# Side-chain swaps in a minibinder for uroporphyrinogen decarboxylase

The starting design was a three-helix minibinder of 89 residues, modelled against a Bacteroidota sequence annotated as uroporphyrinogen decarboxylase, possibly a single domain of it.

Starting design: SMAKLFKVASKMIKIAFPPDDDMSDEDKMIKDIADEIKMKKLVLEEMEKEGGGGQQDLQKAHLKAELKANQAELAEMKAEKKAREAAKQ

Target: MKTLIDILGWSGSAFIIIAYGFTLIENKKFLNYGKYLNLIGGLFIAINCYYYNAIPPFVTNLLWSIIATLTIYKNRNRRKTI

Predicted complex (target, then binder):
């Protein structure tokens, strides 16, 4: 159990770093990929934080995942060419 | 705390799913970007209150970069709308 939780934490951190790189590129396609990475990474980090009873980072990472979900939903229409 | 989670999550949901209005598709897109900025600013405020460690500092920098991209996108869309309206005169 502990090993899996640690893997989720490291994997989630890696996903967030990649998404950050995609955000800096500012390409529309990569920004879209980055939002999915934010969702998955945020959930992984939140699970890790909950297991270790780190409630403040659990809350912020869960909120981060909520933003990613809402952004993906609303961006479906924005991704179409004007 | 869990109360903070629910409070902030509720605000974000209300921003994302407003009542129906009769806005044009272009105005809805502009509003969606503005709403995204509002939601991200709420989370950034909470992250800054919690103070930092290495991973959380990275997430704050990432969120600030996303806000900058969103603000640029909003400004671009507003400028396009203004130019289109000026061309009609």
């Amino acid at each position: 159990m502990k090993t899996l939780i640690d893997i989720l934490g490291w994997s989630g951190s890696a996903f967030i770093i990649i998404a950050y790189g995609f955000t800096l590129i500012e390409n529309k396609k990569f920004l879209n990929y980055g939002k999915y990475l934010n969702l998955i990474g945020g959930l992984f980090i939140a699970i890790n934080c909950y297991y270790y009873n780190a409630i403040p980072p659990f809350v912020t990472n869960l909120l981060w995942s909520i933003i990613a979900t809402l952004t993906i939903y609303k961006n479906r229409n924005r991704r179409k060419t004007i | 705390s869990m109360a903070k989670l629910f409070k902030v999550a509720s605000k974000m949901i209300k921003i994302a799913f407003p009542p129906d209005d009769d806005m044009s598709d272009e105005d809805k897109m502009i509003k969606d970007i503005a709403d995204e900025i509002k939601m991200k600013k709420l989370v950034l405020e909470e992250m800054e209150k919690e103070g930092g460690g290495g991973q959380q500092d990275l997430q704050k920098a990432h969120l600030k970069a996303e806000l900058k991209a969103n603000q640029a996108e909003l400004a671009e869309m507003k400028a396009e709308k203004k130019a289109r309206e000026a061309a009609k005169q």

On the binder's first helix, L5, V8 and M12 lay along a hydrophobic stretch around target L63. The second helix covered target I67 and paired its acidic D32, D35 and E36 with basic target residues, including K74 and R78. The third rested against the target's aromatic Y20 and W64.

Every structure and binding effect here is a computed estimate, presumably reasonable but never measured. Each variant was made from the best design so far, called the template, and compared with it.

## L5M/M12Q/L58G/H62F

L5M/M12Q/L58G/H62F was predicted to weaken binding. Binder L5 and M12 had shared target L63, while L58 and H62 had shared target Y20, with H62 also hydrogen-bonding to target T23. The variant could not be placed reliably. Glutamine adds polarity and glycine removes a side chain, so poorer hydrophobic packing is a plausible cause.

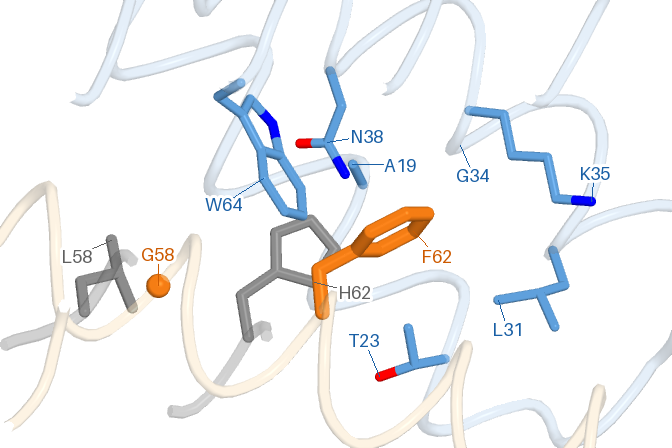
H62F and L58G are shown with target A19, T23, N38 and W64, with old side chains in gray, new ones in orange and target residues in blue. Only one of the repeated predictions is pictured each time, with dashes for its possible hydrogen bonds; the discussion ignores those that don't recur across predictions.

## L63W/A65F

L63W/A65F left predicted binding about level, and the template stayed. Binder W63 kept the contact with target W64 and reached T60, while binder position 65 switched from target Y20 to T23. The second helix gained some packing, but losses included binder E66's hydrogen bond to target N38. The gains and losses may have cancelled.

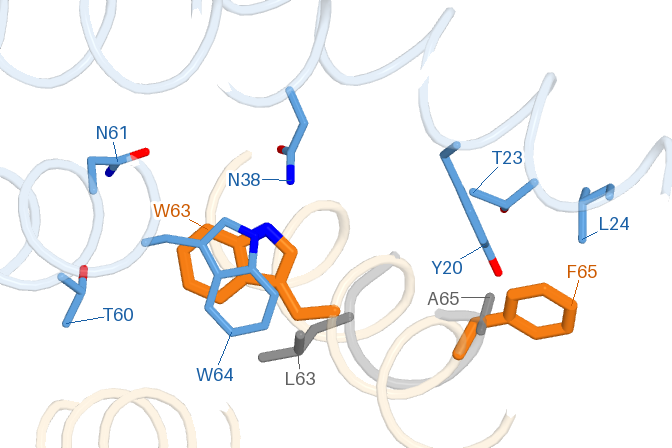
L63W and A65F appear with target Y20, T23, T60 and W64.

## A69V/A72K

A69V/A72K came out ahead in the prediction and became the template. Neither third-helix alanine had touched the target consistently. Now V69 rested against target E26 and L31, and K72 formed a salt bridge with that same glutamate. Extending the interface apparently outweighed the loss of binder E73's salt bridge to target R78, though neither swap was tested alone.

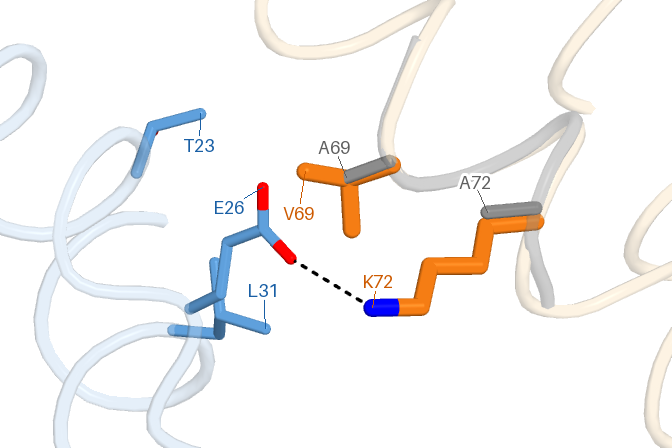
A69V and A72K are drawn beside target T23, E26 and L31.

## S1L/M29Y/I33W/E36Y

With S1L/M29Y/I33W/E36Y, predicted binding weakened sharply, and no dependable arrangement emerged. Binder S1 had only grazed the target, but M29 and I33 had lain against target R78 while E36 paired with its charge. Bulky aromatic rings may have crowded that arginine while depriving it of an acidic partner.

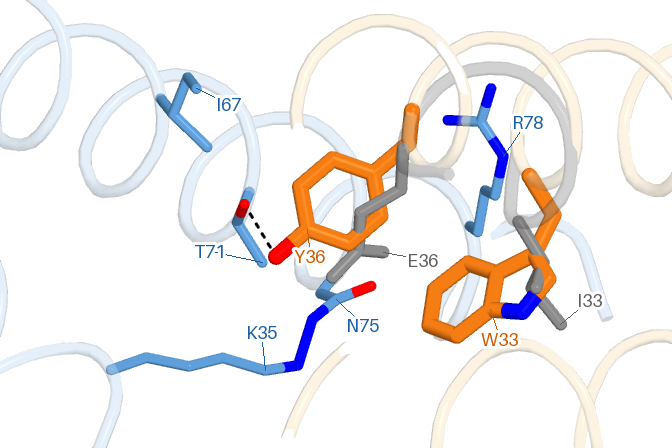
E36Y and I33W are shown with target K35, T71 and R78.

## Q59L/L63I/E73H

Q59L/L63I/E73H was predicted to strengthen binding greatly, and all three third-helix swaps were carried forward. Binder position 59 traded a hydrogen bond to target N61 for packing against target W64. Binder I63 kept its predecessor's contact with that ring, and H73 had no steady partner.

Covering a tryptophan with leucine can be worth more than a hydrogen bond that water could also supply, which may explain the gain. Contacts shifted elsewhere too, however, including a new salt bridge from binder D32 to target R78.

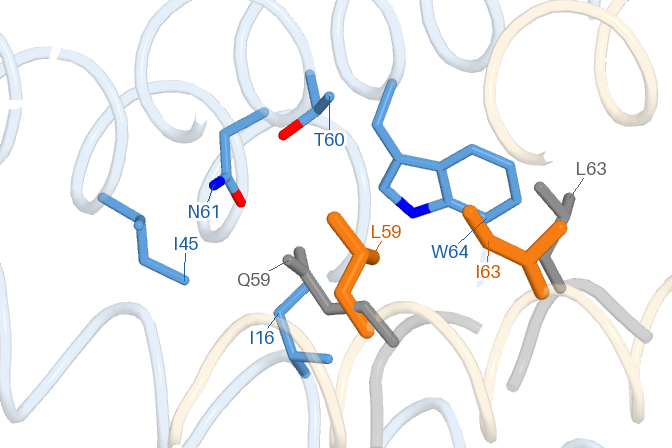
Q59L and L63I appear with target T60, N61 and W64.

## D35N/M47Y/A61I/I63Y

D35N/M47Y/A61I/I63Y fell far behind in the prediction. Neutral N35 lost the salt bridge to target K74. The larger side chains at binder positions 47, 61 and 63 kept their respective target partners, T60, Y20 and W64, and Y63 even added a hydrogen bond to target N61. The lost charge pair may have mattered more, as may the loss of binder Q56's hydrogen bond to target T60.

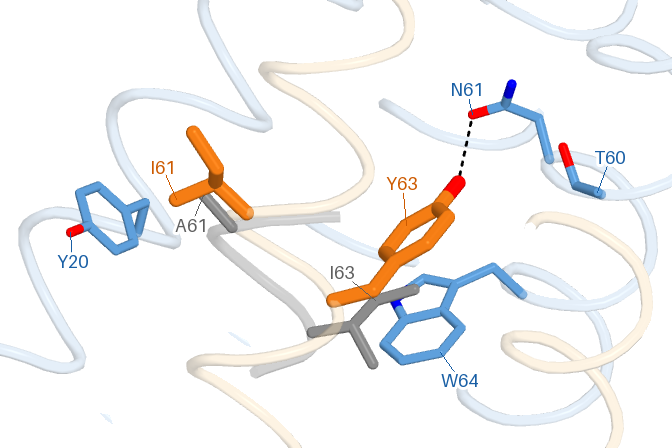
I63Y and A61I are drawn with target Y20, T60, N61 and W64.

## K28D/M39V/Q56L/L59N

The prediction put K28D/M39V/Q56L/L59N far behind the template and gave it no trustworthy position. The original residues had touched target R78, I67, P57 and W64, respectively. Leucine could not reproduce Q56's side-chain hydrogen bonding, and a short, polar asparagine probably covered the tryptophan poorly, but the other swaps could also have contributed.

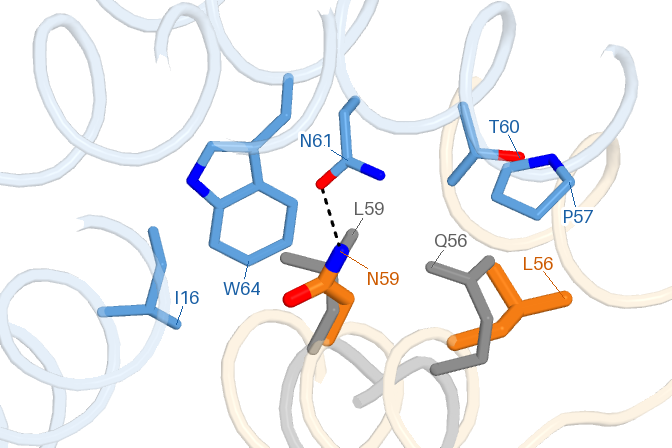
L59N and Q56L are shown near target P57, T60 and W64.

## D32L/Q55E/L59V/H62Q

D32L/Q55E/L59V/H62Q was expected to weaken binding severely. Binder D32 had bridged target K74 and R78, Q55 had touched target I45, and L59 had covered target W64. Binder H62 had nestled among target I16, A19, Y20 and W64 while hydrogen-bonding to N38. The new contacts were uncertain, but removing a charge and disturbing this cluster could both have been costly.

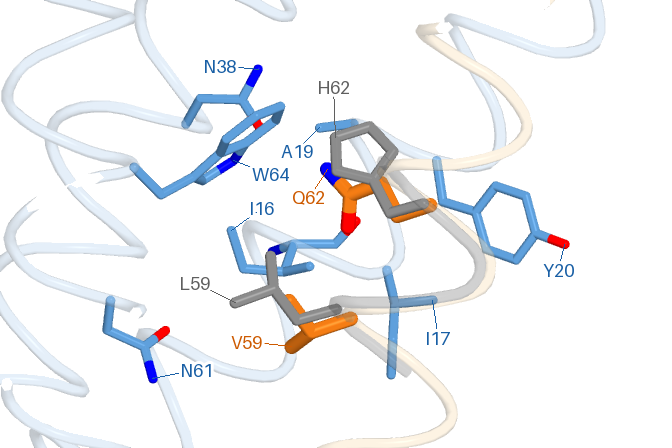
H62Q and L59V, overlaid on the template's pose, appear with target I16, Y20, N38 and W64.

## L5Y/V43L

L5Y/V43L came out behind in the prediction. On the first helix, L5 had touched target V59, L62 and L63, whereas tyrosine reached only V59, and binder M2 and V8 lost contacts too. On the second, L43 spread from target L63 to T60, W64 and I67 as well. A poorly fitting tyrosine may have masked a useful leucine.

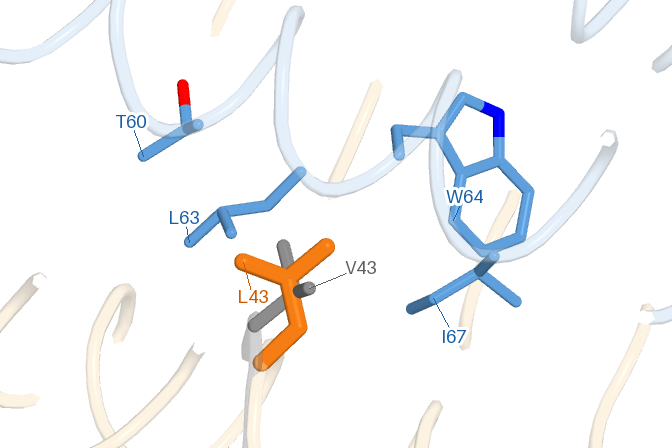
V43L is shown with target T60, L63, W64 and I67.

## S1Y/V69R

For S1Y/V69R, the prediction was much weaker binding. Binder Y1 settled against target I55 and P56, R69 retained valine's contacts with target E26 and L31, and binder M2 lost target F58. These modest changes do not explain so large a drop.

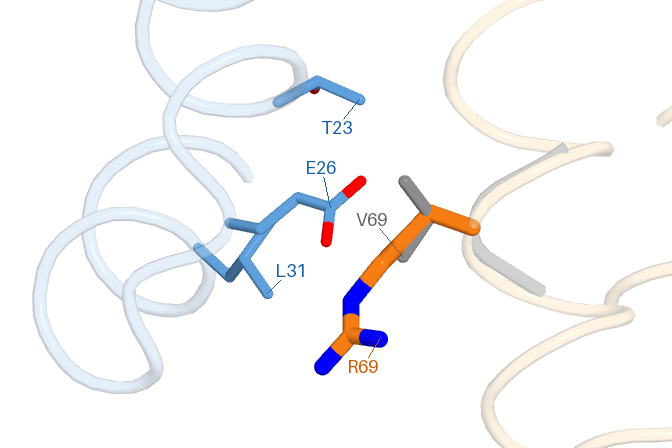
V69R appears beside target T23, E26 and L31.

## D32E/K40N

D32E/K40N was predicted to weaken binding greatly, leaving the binder's placement unresolved. Binder D32 had paired with target K74 and R78, and K40 had lain across target W64 and I67. Glutamate keeps the charge but changes its reach, while asparagine lacks lysine's long hydrocarbon stem. Either difference might have unsettled the second helix.

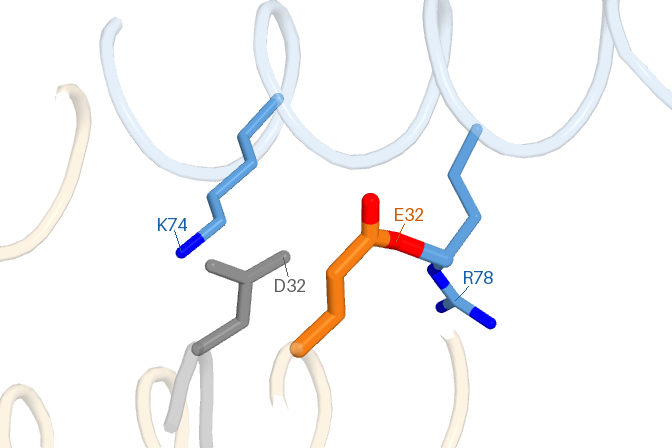
D32E is drawn with target K74 and R78.

## M2L/V43L/A61G/H73F

M2L/V43L/A61G/H73F moved ahead in the prediction and became the template. Binder L43 again reached target T60, L63, W64 and I67. G61 replaced alanine's packing on target Y20 with a backbone hydrogen bond, F73 found a partner in target K28, and L2 merely brushed target F58, where methionine had packed.

V43L had now appeared in both a losing and a winning variant. That fits the idea that L5Y caused the earlier loss, without proving that L43 drove this gain.

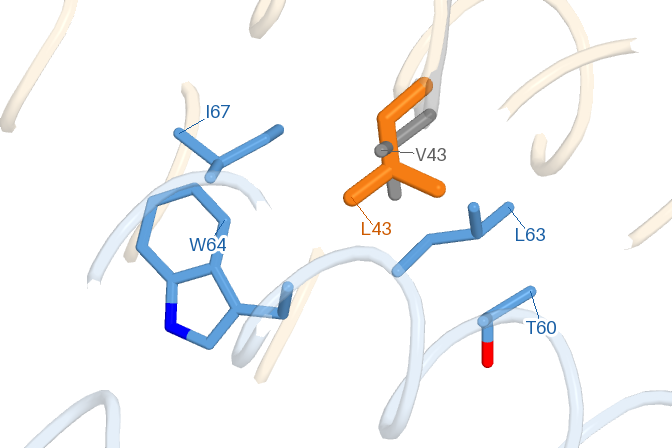
V43L is seen among target T60, L63, W64 and I67.

## I15E/L58F/F73Q

I15E/L58F/F73Q trailed the template by a wide margin in the prediction. Binder F58 added target I16 to leucine's contacts with I17 and Y20, while binder position 15 stayed at the fringe. Q73 lost the packing against target K28, and binder Q55 lost its hydrogen bond to target N61. Those losses may have outweighed the extra contact.

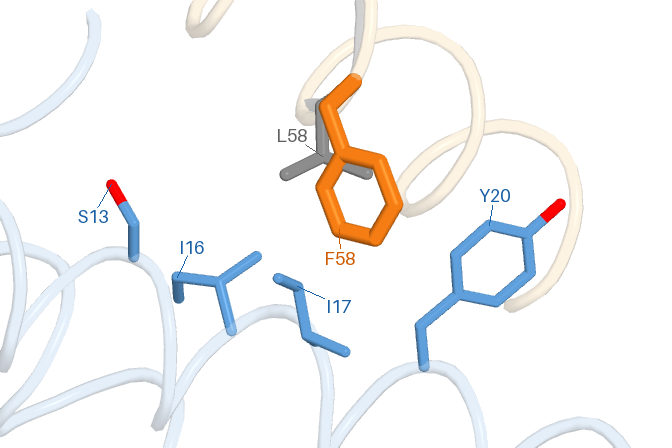
L58F is shown with target S13, I16, I17 and Y20.

## D35T/M39L/K40L/Q55G

D35T/M39L/K40L/Q55G weakened predicted binding substantially and yielded no convincing complex. It removed the charge that binder D35 had offered target K74, along with the Q55 side chain that had met target I45 and N61. Binder M39 and K40 had both touched target I67, and branched leucines may have fitted there less well than those flexible chains.

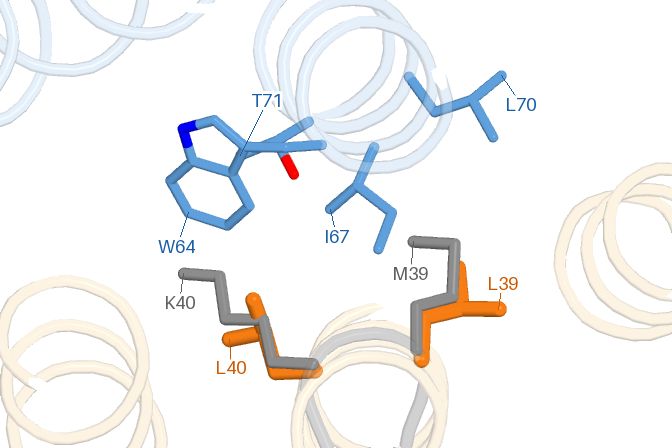
K40L and M39L appear with target W64, I67, L70 and T71.

## L5F/F17H/Q56Y

L5F/F17H/Q56Y came out far behind in the prediction, with its position on the target in doubt. Binder L5 had fitted against target V59, L62 and L63, the loop residue F17 against target L70 and Y73, and Q56 against target P57 and T60. The rings at 5 and 56 may have been too bulky, or histidine too polar for its patch.

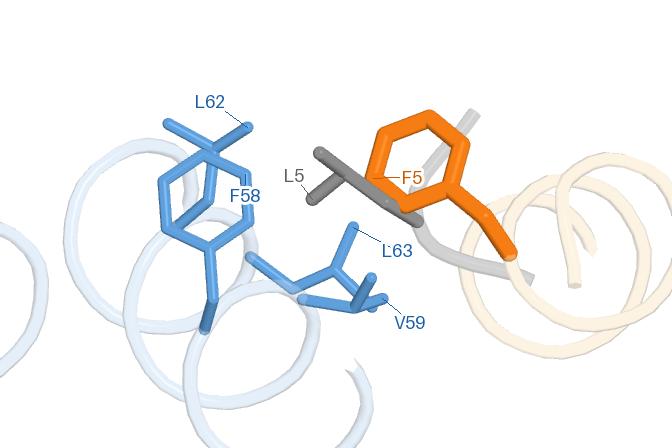
L5F is drawn near target F58, V59, L62 and L63.

## M12E/E66P/F73Y

M12E/E66P/F73Y was predicted to weaken binding markedly and could not be positioned with confidence. Binder M12 had touched target L63 and I67, an unwelcoming surface for a charge. Binder E66 had contacted target T23, W64 and N38, and proline there probably disturbed the third helix. The effect of F73Y, beside target K28, could not be separated from these.

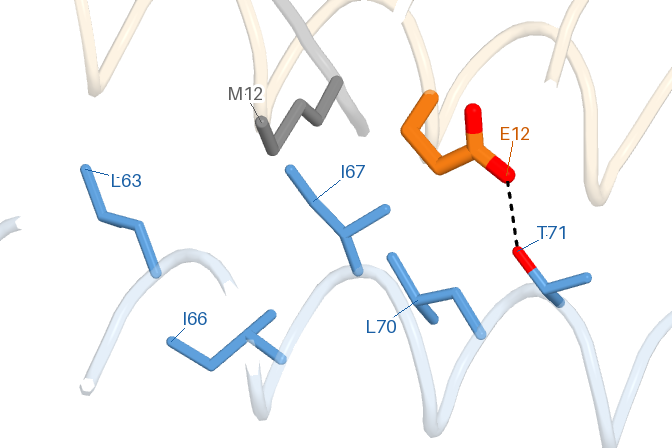
M12E is shown with target L63, I66, I67 and L70.

## The final design

The best design combined A69V/A72K, Q59L/L63I/E73H and M2L/V43L/A61G/H73F. It came out far ahead of the start in the prediction, with a confidently modelled interface.

Final design: SLAKLFKVASKMIKIAFPPDDDMSDEDKMIKDIADEIKMKKLLLEEMEKEGGGGQQDLLKGHIKAELKVNQKFLAEMKAEKKAREAAKQ

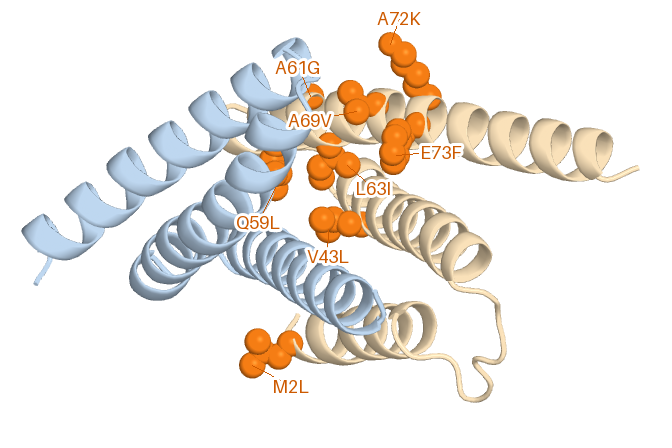
The final complex is shown with the target in pale blue, the binder in pale orange and side chains that differ from the start as orange spheres.

## What this target wants from a binder

The predictions favored a hydrophobic core of mostly aliphatic side chains: binder L5, V8, M12, M39 and L43 along target V59, L63 and I67, and binder L59, I63 and the stem of K40 against target W64. Binder F17 covered target L70 and Y73, while L58, a small residue at 61 and H62 accommodated target Y20.

Around that core, they favored matched polar groups: binder aspartates at 32 and 35 for the target's K74 and R78 patch, glutamines at 55 and 56 for target N61 and T60, and H62 and E66 for target N38. Binder V69, K72 and F73 extended the interface to target E26, K28 and L31.

The predictions argued against aromatic rings at binder position 5, polar residues at 12 or 59, removal of the second helix's interface acids, and proline within a contacting helix. Because every variant combined several swaps, each of these preferences remains an inference.